The target is an NAD(+) diphosphatase from Clostridia, and the sequence shown may be just one domain of it. The binder is a helical miniprotein of 73 residues.

Target sequence: MKFNYCPICGRKLEIKDSWDEGGVPYCPVDDIMYFDTPKPCIIVAIINKDKILLLKQSYIFKDSKVLLSGYVTNGETVEETVHREVLEESGLKIKNLKYLGSEYLSSKEIIMLTFMAEYDGGELRKSSEVEGVNWTNIEDALCEMNQDKIGKNIVKKVLKEIGYIGDKAYRCECDIASD

Starting binder: GLAGKTKEEVKELIAEIAEQLYEKYVKRWEKAAEEEGDSEEEAEERLAALREIMLYYADEQLSRINPQLILLD

Here is the predicted structure of the unmutated complex.
């Protein structure tokens, strides 16, 4: 977030020249520079044979399921974050973690690091954050995720990675079906 | 937890958290406005910025406890 006032003391920030043309917001009272960087987050598609893990909730998209996501915290690698978030939010262990690229979410200033992984044990358990956590047939995933553009893009990459051939997985994709 | 809540209910929760944060800092920011010689309009802008920052932090705090909120617009 770009600050015009110091979030600690409320004093109007100055511009301190630490770059070629651009300044960095600076509080001279607290002696703090406010660098504007995105927050790192993960999102992961967990695969178990012909199934993918989806989370049911009503507060992001009322008629759409989502993939598991979380913030990267200090003291962890991104991979450690994926394992920890999966265990905390689903009770599962995973293996064969594969990076699928990144997505920038400008509305939240988030850099989303996207992954797929394979189920490697543990008993499925929902957290109090969601209404459900379920294995979904991968051919139904895009239909179940209709409003989740980022999650759908990840599932499309997963379908390529596993060598999926066919049209059934894409049957609810209005732009694909109507093109 | 957030299970069963609507988008509107979660946004109201974020706004409530932001108001609690605002109340913790508003007097400090009012003092800064006085010390920096704000006009009435400048003081209003400063306190509006405090509300924006508190909403930003409230959204992040709730999202760190409820990771699926990362996608809430």
């Amino acid at each position: 977030m770009k600050f015009n006032y110091c979030p600690i003391c409320g004093r109007k920030l100055e511009i301190k020249d630490s770059w070629d043309e651009g300044g960095v917001p600076y509080c001279p009272v607290d002696d703090i520079m406010y660098f504007d960087t995105p927050k790192p987050c993960i999102i992961v598609a967990i695969i178990n044979k012909d199934k993918i893990l989806l989370l049911k909730q009503s507060y992001i998209f009322k008629d759409s399921k989502v993939l598991l996501s979380g913030y990267v915290t200090n003291g962890e690698t991104v991979e450690e974050t994926v394992h920890r978030e999966v265990l905390e939010e689903s009770g599962l262990k995973i293996k064969n973690l594969k990076y699928l690229g990144s997505e920038y979410l400008s509305s939240k200033e988030i850099i989303m690091l996207t992954f797929m992984a394979e189920y490697d044990g543990g008993e499925l358990r929902k957290s109090s954050e969601v209404e459900g956590v379920n294995w979904t047939n991968i051919e139904d995933a895009l239909c179940e995720m209709n409003q989740d553009k980022i999650g759908k893009n990840i599932v499309k990459k997963v379908l390529k990675e596993i060598g999926y051939i066919g049209d059934k997985a894409y049957r609810c994709e209005c732009d694909i079906a109507s093109d | 937890g957030l299970a069963g809540k609507t988008k509107e209910e979660v946004k109201e929760l974020i706004a409530e958290i932001a108001e609690q944060l605002y109340e913790k800092y508003v007097k400090r920011w009012e003092k800064a406005a006085e010390e920096e010689g704000d006009s009435e309009e400048e003081a209003e802008e400063r306190l509006a910025a405090l509300r924006e920052i508190m909403l930003y932090y409230a959204d992040e705090q709730l999202s760190r406890i409820n990771p699926q909120l990362i996608l809430l617009d």

The site runs from the target's N-terminal loops (roughly M1 to K12), across strands bearing C41, Y71 and M112, to loops around Y59 and E129. Every structure and every statement about binding here comes from computational prediction, not from measurement. Each trial makes substitutions in the binder and is compared with the running best, which at first is the starting design.

Trial 1. What happens with K to R at position 7, P to F at position 67 and I to V at position 70?

Prediction: Binding is essentially unchanged, and the starting design stays. In helix 3, the F67 ring reaches target C41, Y71 and M112, but the smaller V70 gives up target C41, S69 and G70. In helix 1, R7 loses target Y59. The gains and losses may cancel.

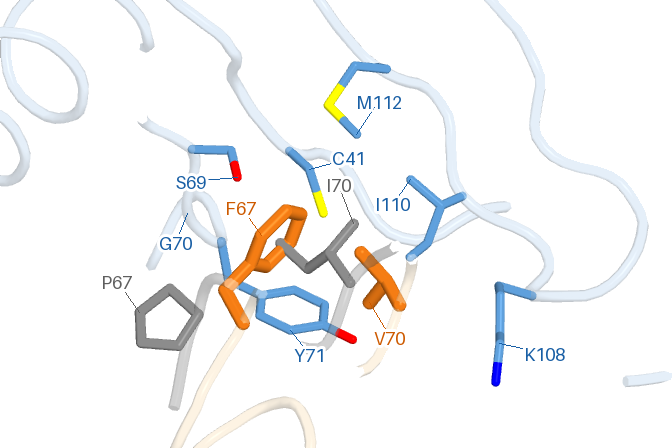
I to V at position 70 and P to F at position 67 near target C41, Y71 and M112, with old side chains gray, new ones orange and target residues blue. Dashes in these pictures mark polar contacts in a single prediction; a bond that most other predictions lack is treated as absent in the text.

Trial 2. What comes of A to V at position 3, K to M at position 5 and P to Y at position 67?

Prediction: The set is computed to be neutral and is not kept. Y67 lies against target E85, away from where F67 sat. In the N-terminal loop, V3 adds contact with target E129 but loses a backbone hydrogen bond to target S128, while position 5 stays peripheral.

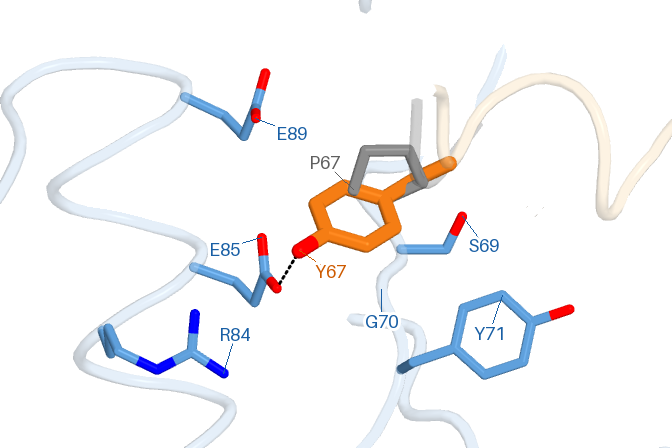
P to Y at position 67, with target S69, G70, Y71 and E85.

Trial 3. How does the binder respond to I to W at position 53, Y to Q at position 56 and L to I at position 69?

Prediction: These substitutions are predicted to weaken binding and are dropped. In helix 2, W53 keeps target F3 and P7 but loses M1. Q56 only grazes target M1 and lacks the tyrosine's hydrogen bond to target K39. Since I69 preserves the leucine's contacts, the poorer coverage of the target's N-terminus is the likelier cause.

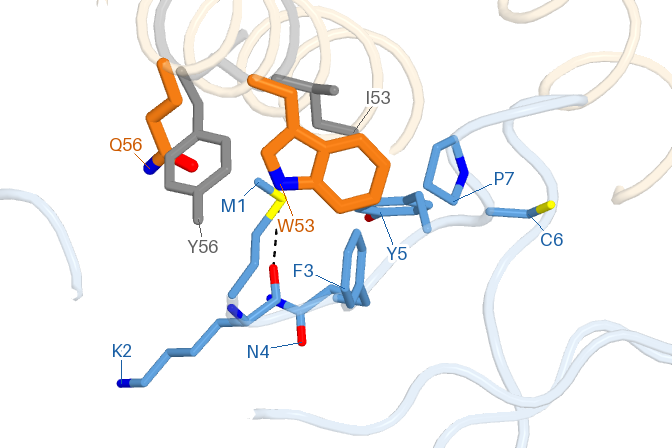
I to W at position 53 and Y to Q at position 56, with target M1, F3 and P7.

Trial 4. What follows from E to P at position 40, Y to S at position 57 and D to E at position 59, all in helix 2?

Prediction: Computed binding holds level, so nothing is carried forward. E59 keeps the negative charge and the salt bridge to target K108, and position 40 stays off the interface. S57 gives up the tyrosine's contact with target P7, a loss this combination apparently tolerates.

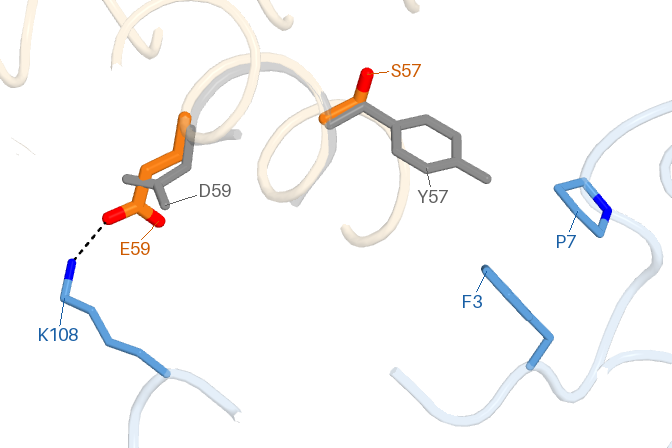
D to E at position 59 and Y to S at position 57, with target F3, P7 and K108.

Trial 5. What is the effect of R to K at position 28 and L to F at position 71?

Prediction: The pair is predicted to strengthen binding and becomes the running best. In helix 1, K28 retains the hydrogen bond to the target I8 backbone and the contact with target C9. In helix 3, L71 rested on target I60 and V66, whereas F71 reaches target I43, L105, M112 and I150. A larger ring filling this hydrophobic pocket is a plausible explanation, though neither substitution is tested alone.

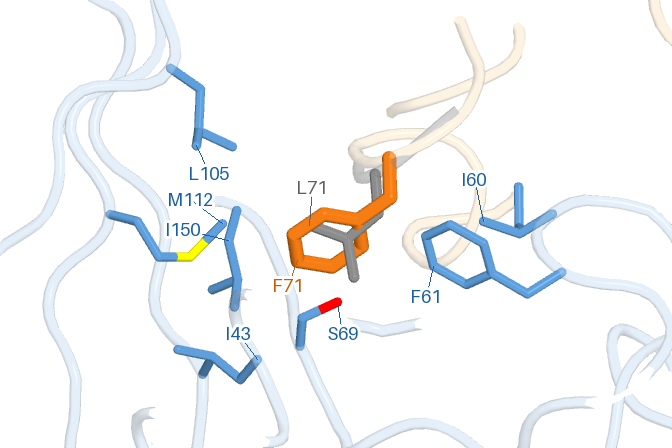
L to F at position 71 among target I43, L105, M112 and I150.

Trial 6. What about K to R at position 7 together with R to K at position 46?

Prediction: This exchange is computed to be unfavorable and is set aside. In helix 2, K46 still contacts target Y5 and hydrogen bonds to the target G10 backbone, while R7 gains a bond to the target I60 backbone. Binder A32 loses target R11 and binder E52 loses target M1, but the substituted residues' own contacts do not explain the decline.

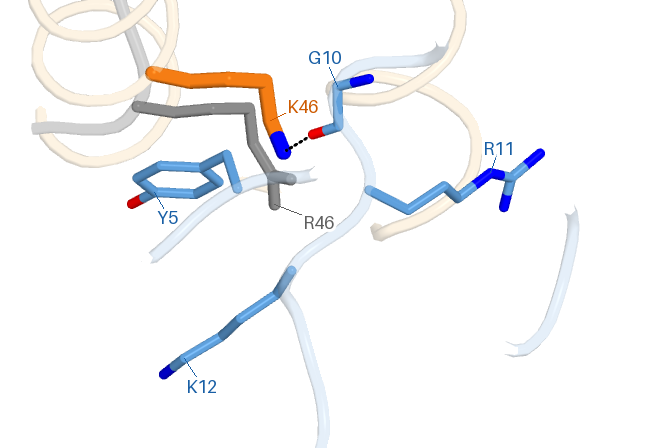
R to K at position 46, with target Y5, G10 and R11.

Trial 7. What do G to S at position 1 and Y to N at position 25 do?

Prediction: They are predicted to strengthen binding greatly, and both enter the running best. S1, at the chain's tip, makes no lasting contact. N25, in helix 1, only brushes target P7 and I8, where the tyrosine had no consistent partner. Nearby, binder W29 gains a hydrogen bond to the target I8 backbone and binder L50 meets target Y5. Removing a bulky ring may let the helices settle differently, but direct contacts do not account for so large a gain.

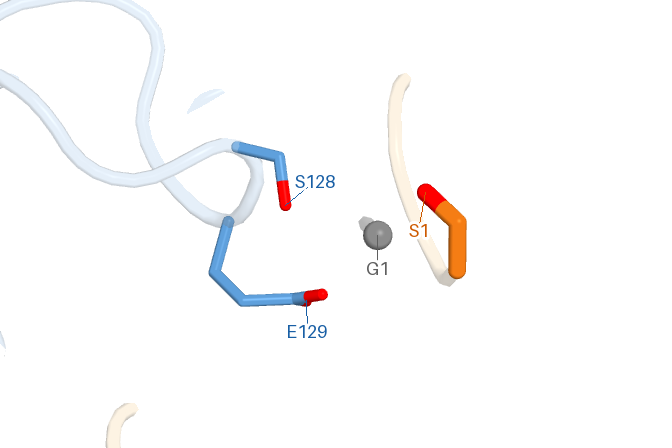
G to S at position 1, with target S128 and E129.

Trial 8. How does the design fare with V to I at position 10, S to T at position 39 and I to K at position 65?

Prediction: There is no appreciable change in modelled binding, and the running best stands. The longer I10 reaches from helix 1 to target Y59. T39, in a loop, stays clear of the target, and K65, at the end of helix 2, skims target E129. Binder W29 loses its new hydrogen bond, which suggests that this bond alone does not explain trial 7.

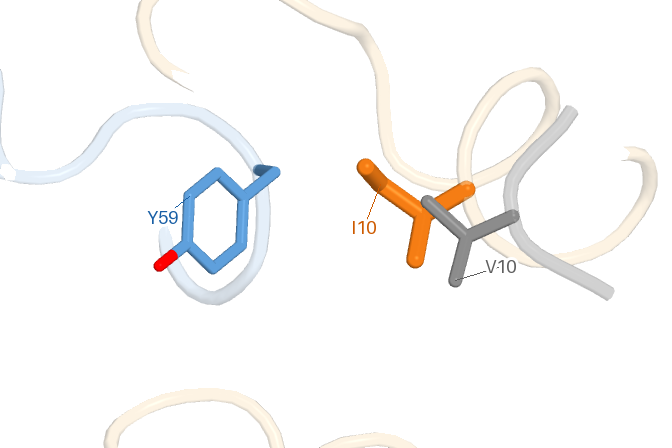
V to I at position 10, with target Y59.

Trial 9. What results from K to A at position 27 and I to K at position 65?

Prediction: The pair is computed to be neutral and is left behind. Position 27, in helix 1, does not engage the target with either side chain. K65 again approaches target E129 without forming a salt bridge, despite their opposite charges.

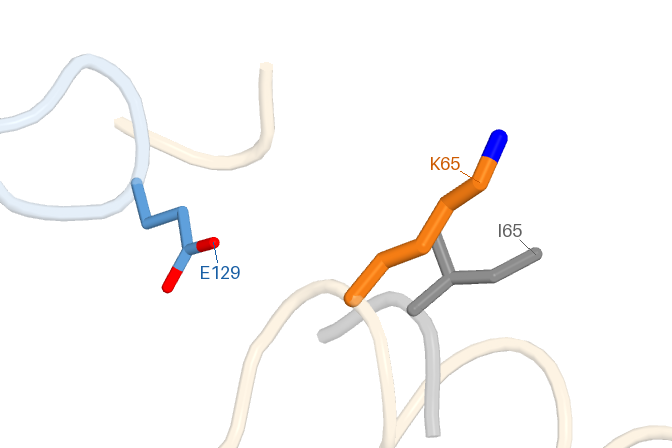
I to K at position 65, with target E129.

Trial 10. What happens with E to R at position 35 and E to S at position 36, in helix 1?

Prediction: Binding is predicted to weaken sharply, and both substitutions are discarded. Each glutamate formed a salt bridge with target R11, and E36 also hydrogen bonded to the target K12 backbone. Now R35 puts a positive charge beside target R11, and the short S36 loses hold of the target. Trading attraction for repulsion probably drives the loss.

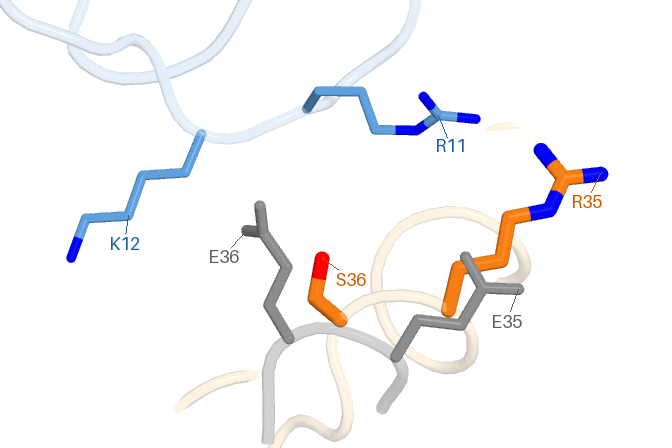
E to R at position 35 and E to S at position 36, with target R11 and K12.

Trial 11. What is the effect of I to V at position 53 and Y to H at position 57?

Prediction: The combination is computed to be unfavorable, so the running best remains. Both original side chains covered target F3 and P7. V53 keeps target M1 and F3 but no longer reaches P7, and the more polar H57 only grazes F3. Serine was tolerated at 57 in trial 4, with I53 present, so the cost may come from shortening 53 or from uncovering target P7 at both positions.

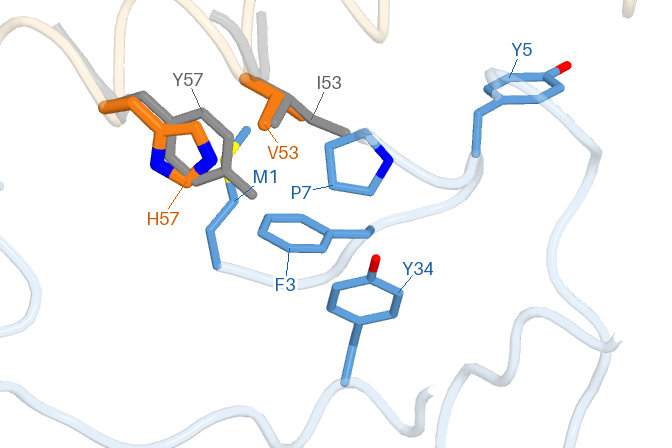
I to V at position 53 and Y to H at position 57, with target M1, F3 and P7.

Trial 12. What follows from R to M at position 46, L to I at position 50 and S to Y at position 63?

Prediction: These helix 2 substitutions are predicted to weaken binding greatly and are not retained. M46 still touches target Y5 and G10 but cannot donate the side-chain hydrogen bond to the G10 backbone. I50, branched nearer its backbone than leucine, draws away from the same target residues. Y63 adds contacts with target C41 and I110. A looser grip on the target's N-terminal loop may be responsible, but the three effects cannot be separated.

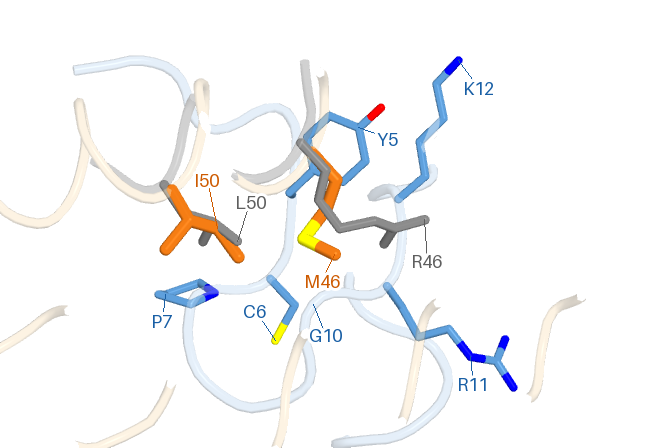
R to M at position 46 and L to I at position 50, with target Y5, C6 and G10.

Trial 13. What comes of A to G at position 3 and K to R at position 7?

Prediction: Computed binding stays about the same, and neither is adopted. Position 3 remains marginal beside target S58, and R7 loses the lysine's faint contact with target I60. R7 has now appeared in two neutral trials, which points to K46 as the likelier problem in trial 6.

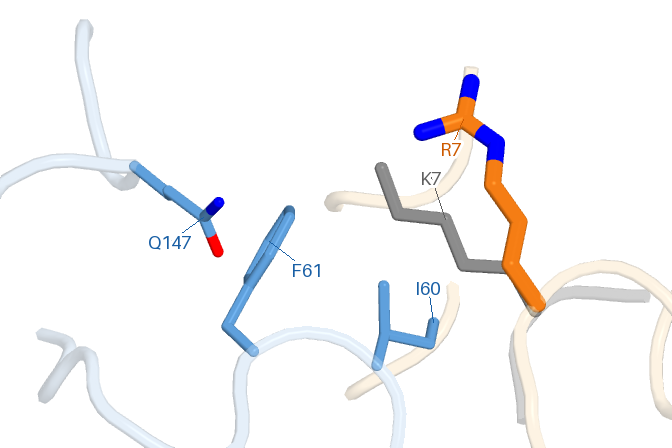
K to R at position 7, with target I60, F61 and Q147.

Trial 14. How does the binder respond to E to R at position 30, Q to E at position 61 and I to K at position 65?

Prediction: The set is computed to be favorable, and all three join the running best. R30 in helix 1 and E61 in helix 2 sit off the interface, like their predecessors, and K65 merely skims target E129. Binder F71 shifts from target V66 and D148 toward L105 and M112. Since K65 appeared in two neutral trials, the other charge changes may contribute indirectly, but the contacts leave the gain unexplained.

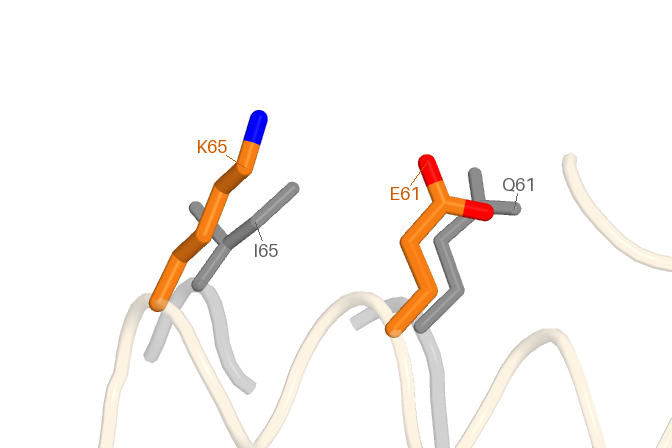
I to K at position 65 and Q to E at position 61, with no target residue near enough to be drawn.

Trial 15. What do A to P at position 3 and A to L at position 32 do?

Prediction: Together they are predicted to weaken binding, and they are dropped. P3 gains contact with target S128, E129 and V130. In helix 1, L32 meets target G10 and R11 as alanine did, but binder K28 and W29 lose their hydrogen bonds to the target I8 backbone. The larger leucine may push the helix off this loop, although the rigid proline could also contribute.

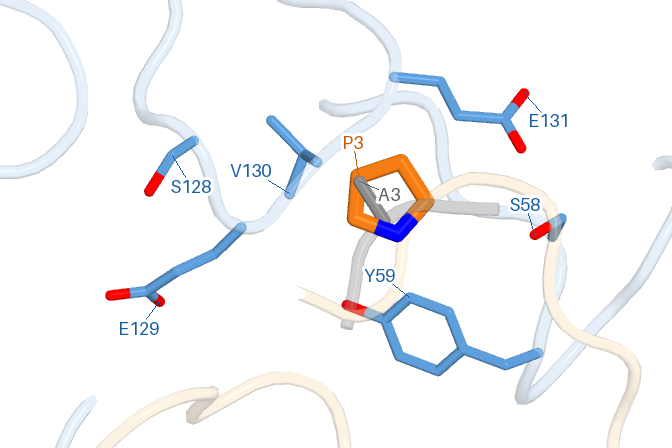
A to P at position 3, with target S128, E129 and V130.

Trial 16. What about V to W at position 10, N to L at position 25 and R to T at position 46?

Prediction: This set is computed to be strongly unfavorable and is not kept. W10 and L25 make much the same contacts as the residues they replace. The short T46 still touches target Y5 but loses the hydrogen bond to the target G10 backbone, and binder A32 and E36 also lose contacts along that loop. Lysine, methionine and threonine at 46 all accompany declines, suggesting that arginine's reach and broad hydrogen-bonding group both matter.

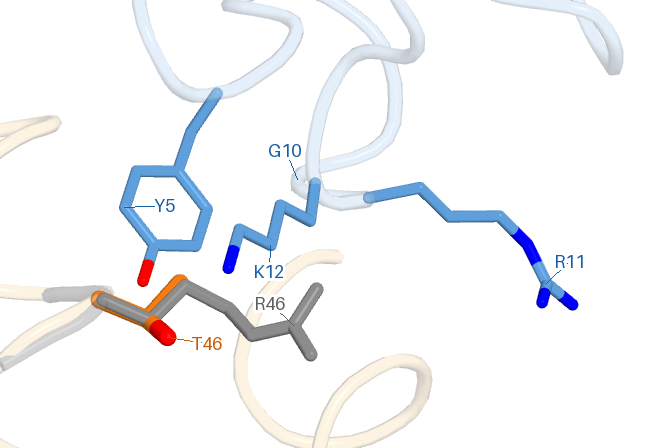
R to T at position 46, with target Y5, G10 and R11.

Trial 17. What results from W to T at position 29 and P to L at position 67?

Prediction: A large loss of binding is computed, so the running best stands. In helix 1, W29 spread over target P7, C9 and G10 and hydrogen bonded to the target I8 backbone, whereas T29 reaches only G10. L67 adds target S69 and Y71 to the proline's contact with G70. Other large residues were tolerated at 67 in trials 1 and 2, so losing the tryptophan is the likelier cause.

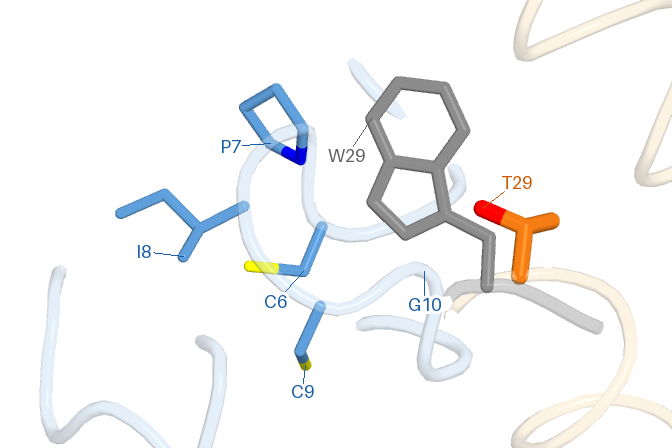
W to T at position 29, with target P7, I8, C9 and G10.

The overall best is the design from trial 14, which is predicted to bind far better than the start and has a confidently modelled interface. It carries S1, N25, K28, R30, E61, K65 and F71.

Final binder: SLAGKTKEEVKELIAEIAEQLYEKNVKKWRKAAEEEGDSEEEAEERLAALREIMLYYADEELSRKNPQLIFLD

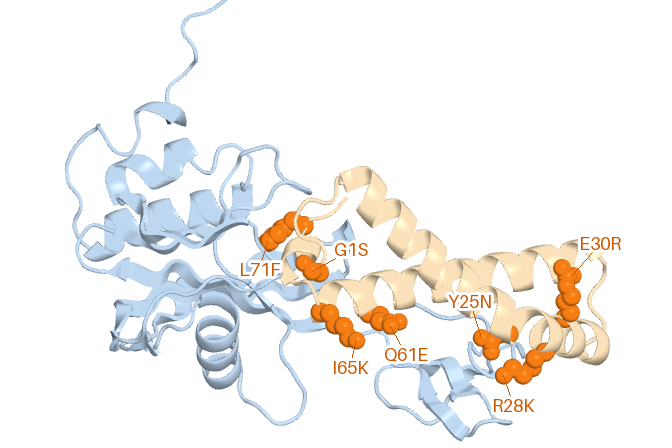
The whole final complex, with the target pale blue, the binder pale orange and the side chains that differ from the start as orange spheres.

The predictions favor a binder that closely grips the target's N-terminal loops. That means tryptophan at binder position 29 over target P7 to G10, glutamates at 35 and 36 facing target R11, and arginine at 46 reaching the target G10 backbone. A small alanine suits 32, while L50, I53 and Y56 supply nonpolar cover for target M1, F3, Y5 and P7. Elsewhere on the site, the predictions favor an aromatic ring at binder position 71 against target L105 and M112, and they accept either acidic residue at 59 opposite target K108. Binder positions 3, 7 and 67 appear more tolerant, and the computed gains involving 1, 25, 30, 61 and 65 have no clear contact explanation.

The predictions argue against putting positive charge beside target R11, shrinking binder W29, replacing R46, changing the size of I53 or adding bulk at 32. Because the substitutions come in groups, each of these preferences is an inference about a single position from combined changes.